# Tuning a minibinder for an Activator of Hsp90 ATPase homolog 1-like protein

The target is an Activator of Hsp90 ATPase homolog 1-like protein from Alphaproteobacteria, or possibly one domain of it. Its site combines strands, neighboring loops, a helix and the C-terminal tail. An 89-residue minibinder meets this surface mainly with its second and third helices.

Target sequence: MTELPKNYEEIIQVSASQEACFQAVATQMDKWWTRSTEGGLNGVGDKVTARFPPDYGFWTFEATSFERPNCIKMICTDAHHKVEGQPKEIDQEWLGTKIIWEFKTIGGKTEIKMTHEGLTPMLNCWEICLDGWNHFFKNSLKSFLCGEEPSPHVSI

Starting binder: NTVRELADELQVLSELLEAISSRISHADRMYAKLAIKAILRYAREENFREMREVLEHMLSNYRGRAVFEPIVRQVEKIRRMVGRAIRRQ

All structures and outcomes here are computed, and none has been tested in the laboratory. Each design is compared with the template, the best binder so far, and mutations always refer to the binder.

## Helix 2 and the target's aromatic residues

Ala27Val ranks about level with the template. The alanine sits against the target's Phe52, Tyr56 and His153, and valine keeps these neighbors while also reaching Phe136. There seems to be room for a little more hydrocarbon but no reward for it, so alanine stays.

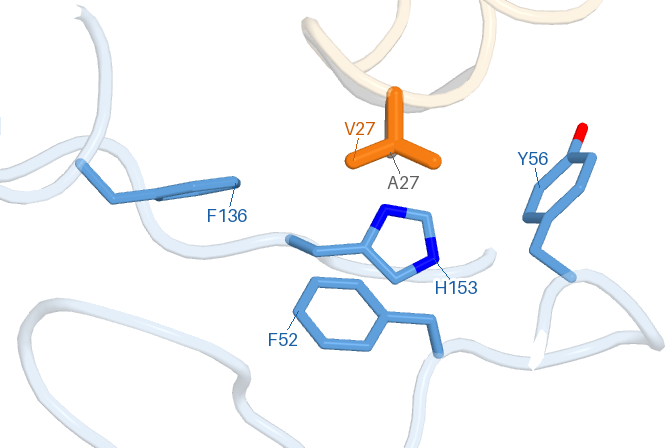
Ala27Val among target Phe52, Tyr56, Phe136 and His153, with the old side chain gray, the new one orange and the target's residues blue. In every panel, a dashed line is a polar contact in that particular model; the text follows the consensus of the predictions, so the two can differ.

Tyr31Lys, Asn61Lys and Arg65Ile together are strongly disfavored by the calculation. In the template, these positions touch the target's Tyr56 and His81, Pro54, and Ile156, respectively. The variant has no reliable placement, and the loss cannot be assigned to one mutation.

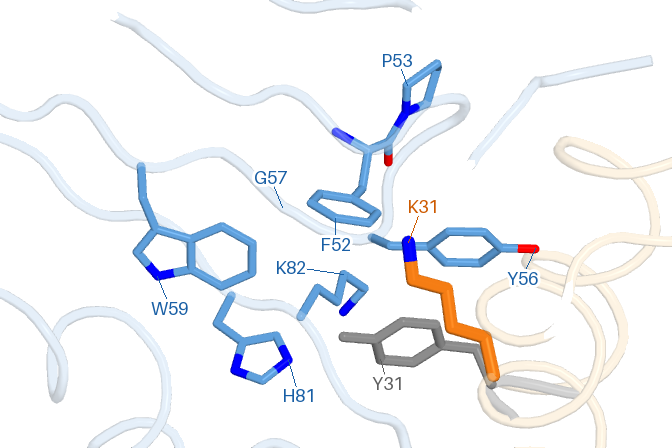
Tyr31Lys near target Tyr56, Trp59 and His81, with the variant overlaid on the template's pose.

With Tyr31Phe alone, predicted affinity falls sharply, and the binding mode is again uncertain. The tyrosine lies against the target's Tyr56 and His81 and hydrogen-bonds to the histidine. Phenylalanine lacks only the hydroxyl, which suggests that this bond helps hold the binder in place.

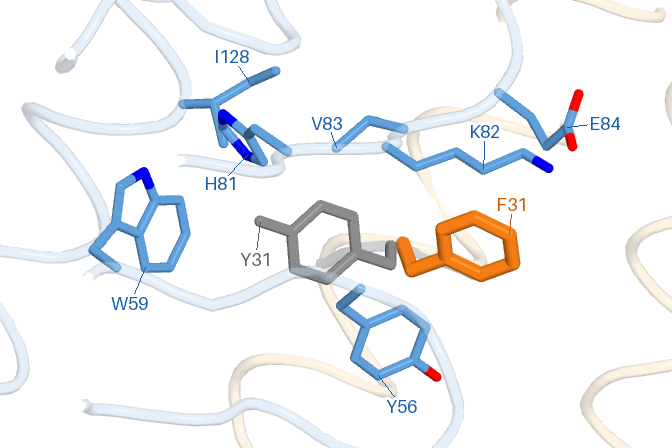
Tyr31Phe beside target Tyr56, Trp59, His81 and Val83.

## The target's loops and tail

The design with His26Thr, Ala38Arg and His57Asn ranks much worse. Thr26 gives up a hydrogen bond to the target's Asp131. Arg38 trades alanine's contact with Glu84 for contacts with Gln86 and the Gly85 backbone. In helix 3, Asn57 still touches Glu84 but lacks histidine's hydrogen bonds to it and to Asp55. The binder's Ser25 also leaves target His153, so the changes are too widespread to blame on one mutation.

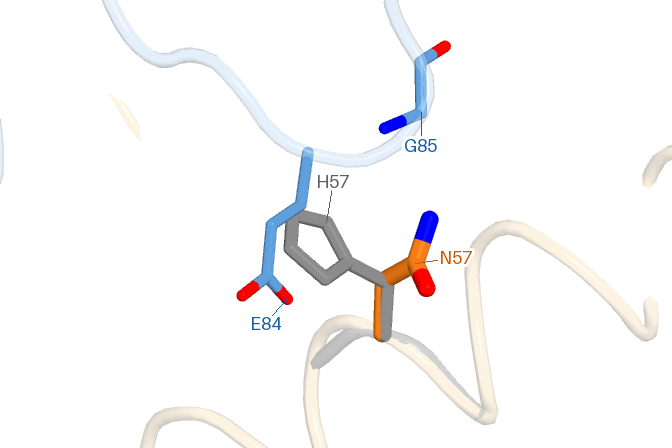
His57Asn near target Glu84 and Gly85, with the old binder overlaid on the new pose.

Asp28Leu comes out far behind in the prediction. This helix 2 aspartate hydrogen-bonds to the target's Tyr56. Leucine cannot, although it adds contact with His153, Ser155 and Ile156 in the tail. The bonds from binder Ser25 to His153 and from binder Tyr31 to His81 also disappear, so extra nonpolar contact appears to be a poor substitute for the polar network.

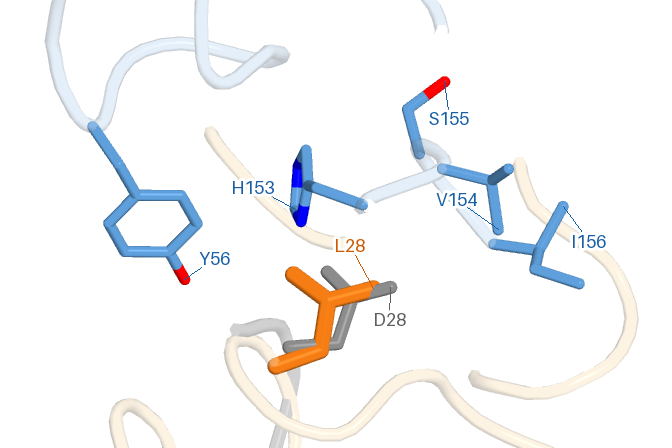
Asp28Leu with target Tyr56, His153, Ser155 and Ile156.

Arg65Lys, in the loop after helix 3, is markedly inferior by the score. Lysine keeps the positive charge and still touches the target's Ile156, but loses the hydrogen bond to its backbone. Farther away, the binder's Ala35 and Ala38 part from target Glu84. Arginine's longer reach and branched donor group may help set the whole pose.

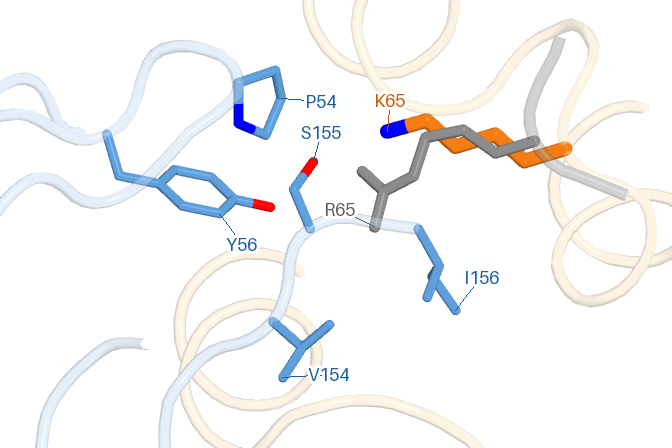
Arg65Lys near target Tyr56, Ser155 and Ile156.

## Along the face of helix 2

Ala35Ile ranks worse. Alanine fits against the target's Glu84, whereas the larger isoleucine only grazes it. The binder's Ala38 loses that glutamate too, and His57 loses its hydrogen bonds to Asp55 and Glu84. Added bulk probably disturbs the close approach to this loop.

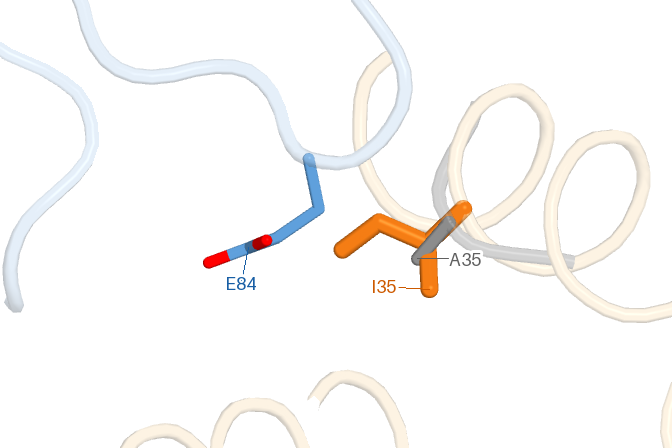
Ala35Ile next to target Glu84.

Leu34Asn lowers predicted affinity steeply and leaves no dependable model of the complex. The leucine lies between the target's Val83 and Ile128, and a short polar amide is probably a poor match for such hydrophobic neighbors.

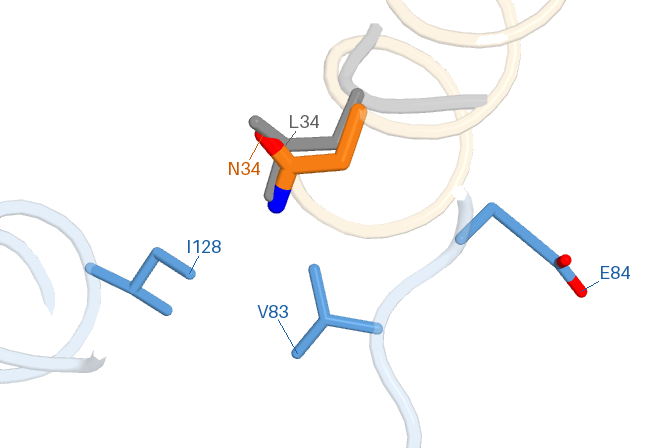
Leu34Asn near target Val83, Glu84 and Ile128, with the variant overlaid on the template's pose.

Combining Ala27Lys, Met30Val and Arg65Ile is heavily disfavored by the calculation, and the binder's position is unresolved. The design puts a charge where alanine meets the target's aromatic rings, shortens the side chain that reaches Ile128 and Asp131, and removes the arginine that bonds to the tail. Any of these could contribute.

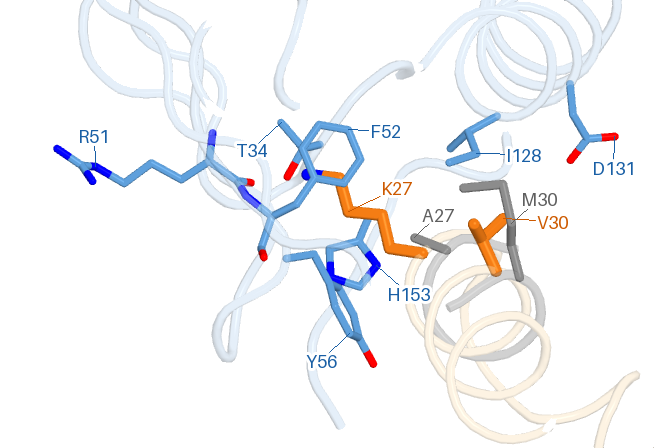
Ala27Lys and Met30Val near target Phe52, Tyr56, Ile128, Asp131 and His153, with the variant overlaid on the template's pose.

His26Met leaves predicted affinity essentially unchanged. Histidine touches the target's His135 and hydrogen-bonds to Asp131, while methionine lies along Asp131, Gly132 and His135 without that bond. Broader contact with the target helix may offset the loss. The template keeps histidine.

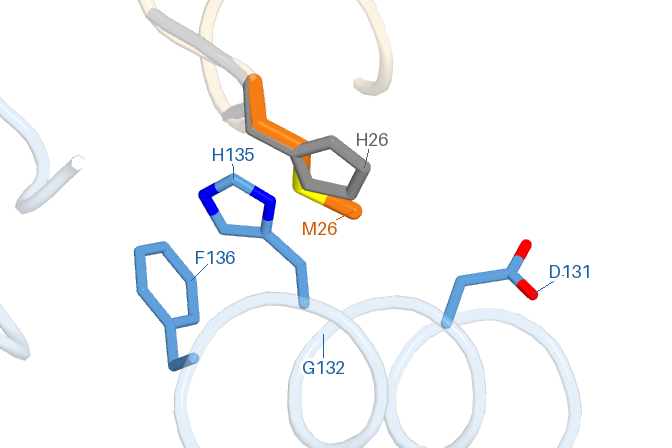
His26Met against target Asp131, Gly132, His135 and Phe136.

Leu34Met comes out ahead in the prediction and becomes the template. Methionine retains leucine's contact with the target's Val83 but not with Ile128, and binder Asn61 gains a hydrogen bond to Asp55. These contacts do not clearly explain the gain, though a flexible side chain that is still hydrophobic may let the helices settle better.

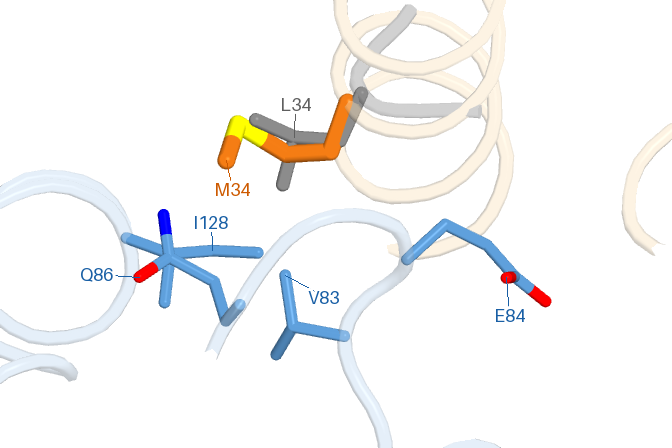
Leu34Met with target Val83, Glu84, Gln86 and Ile128.

## The edges and center of the interface

With Ser25Asp, His26Phe and His57Arg, predicted affinity rises, and all three are carried forward with Met34. Asp25, in the loop before helix 2, preserves serine's hydrogen bond to the target's His153 and adds one to the Val154 backbone. Phe26 exchanges the hydrogen bond to Asp131 for broad contact running from that residue to Phe136. Arg57 replaces histidine's hydrogen bonds with a salt bridge to Glu84, despite the like charge of nearby target Lys82.

Elsewhere, the binder's Asp28 and Arg65 now bond to Ser155, and its Tyr62 to Tyr56, while Asn61 releases Asp55. The credit belongs to the three mutations as a set.

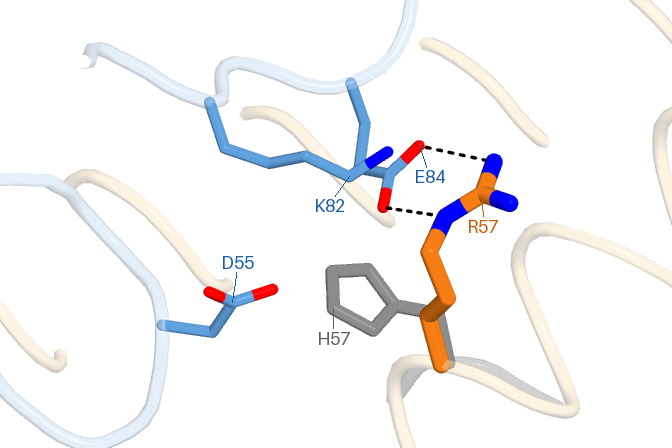
His57Arg beside target Asp55, Lys82 and Glu84.

Asp28Gln, Ala35Phe and Arg65Glu jointly rank worse than this template. Gln28 keeps the hydrogen bond to the target's Tyr56, but neither it nor Glu65 bonds to Ser155, and Glu65 merely brushes Ile156. Phe35 still touches Glu84, while the binder's Arg41 loses the Gly85 backbone. Weaker ties to the tail and crowding at the loop are both plausible causes.

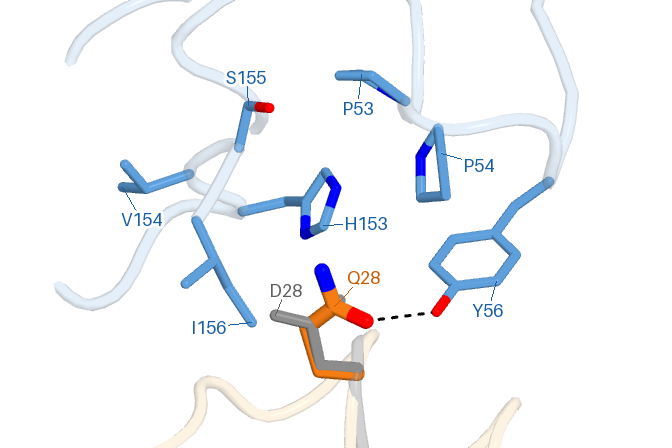
Asp28Gln near target Tyr56, His153, Ser155 and Ile156.

Phe26Tyr is roughly equivalent by the score. The ring covers the same stretch of target helix, and the hydroxyl adds hydrogen bonds to Asp131 and the Gly132 backbone. These may only repay the cost of taking the hydroxyl out of water. Phenylalanine remains.

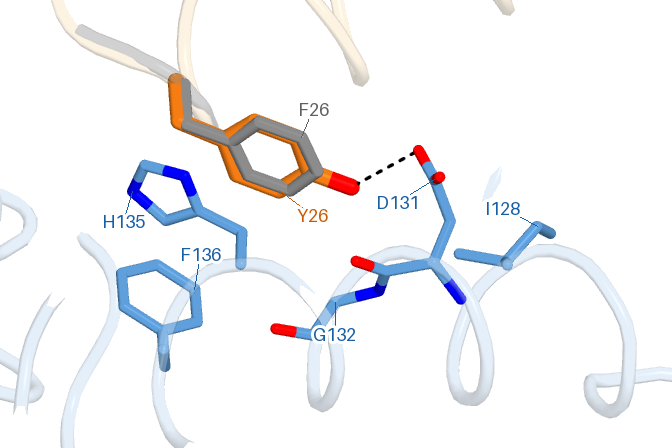
Phe26Tyr against target Asp131, Gly132, His135 and Phe136.

Tyr31Val is far inferior by the score. Valine touches the target's Tyr56 but no longer reaches His81, and the binder's Ala38 and Arg41 lose their contacts with Glu84 and Gly85. As with phenylalanine, the result points to a need for a side chain that can hydrogen-bond to His81.

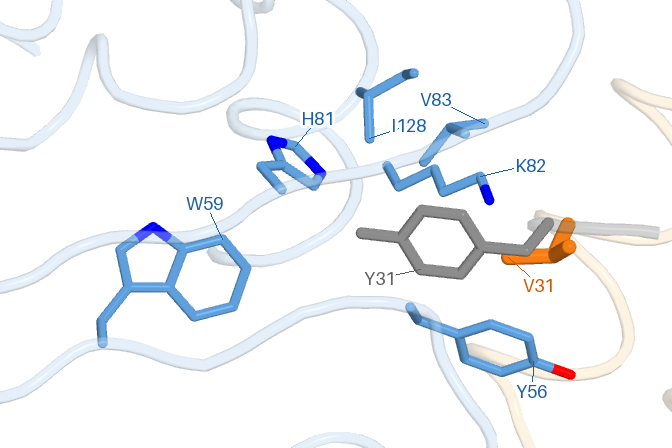
Tyr31Val near target Tyr56, Trp59, His81 and Val83.

## What the target asks of a binder

The best design carries Ser25Asp, His26Phe, Leu34Met and His57Arg. It ranks far better than the starting binder, and its interface is predicted with confidence.

Final binder: NTVRELADELQVLSELLEAISSRIDFADRMYAKMAIKAILRYAREENFREMREVLERMLSNYRGRAVFEPIVRQVEKIRRMVGRAIRRQ

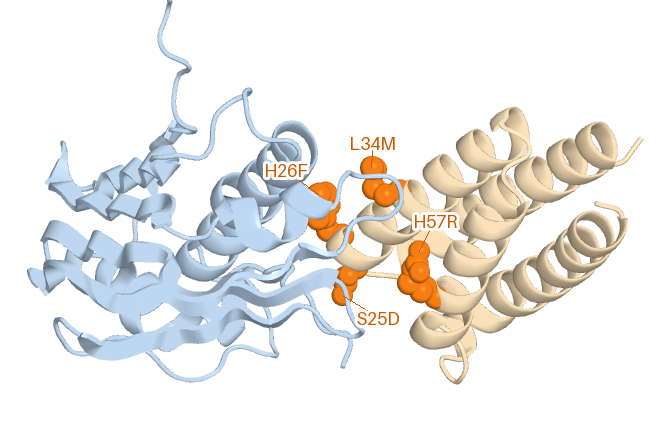
The whole final complex, with the target pale blue, the binder pale orange and the side chains that differ from the start as orange spheres.

The predictions favor an interface built on helix 2, with well-placed polar groups. Binder position 31 needs tyrosine to bond with the target's His81. Aspartate at 28 engages Tyr56 and Ser155, and arginine at 65 holds the tail. Position 34 suits a hydrophobic residue against Val83, preferably methionine, and position 35 is best kept small beside Glu84.

Position 27 accepts alanine or valine among the target's aromatic rings, and position 26 tolerates several large side chains along the target helix. Asp25, Phe26 and Arg57 are favored as a group, meeting the tail, the helix and Glu84, respectively.

The calculations argue against removing the Tyr31 hydroxyl, making position 28 nonpolar, putting a short polar residue at 34, adding bulk at 35, or replacing Arg65, even with lysine.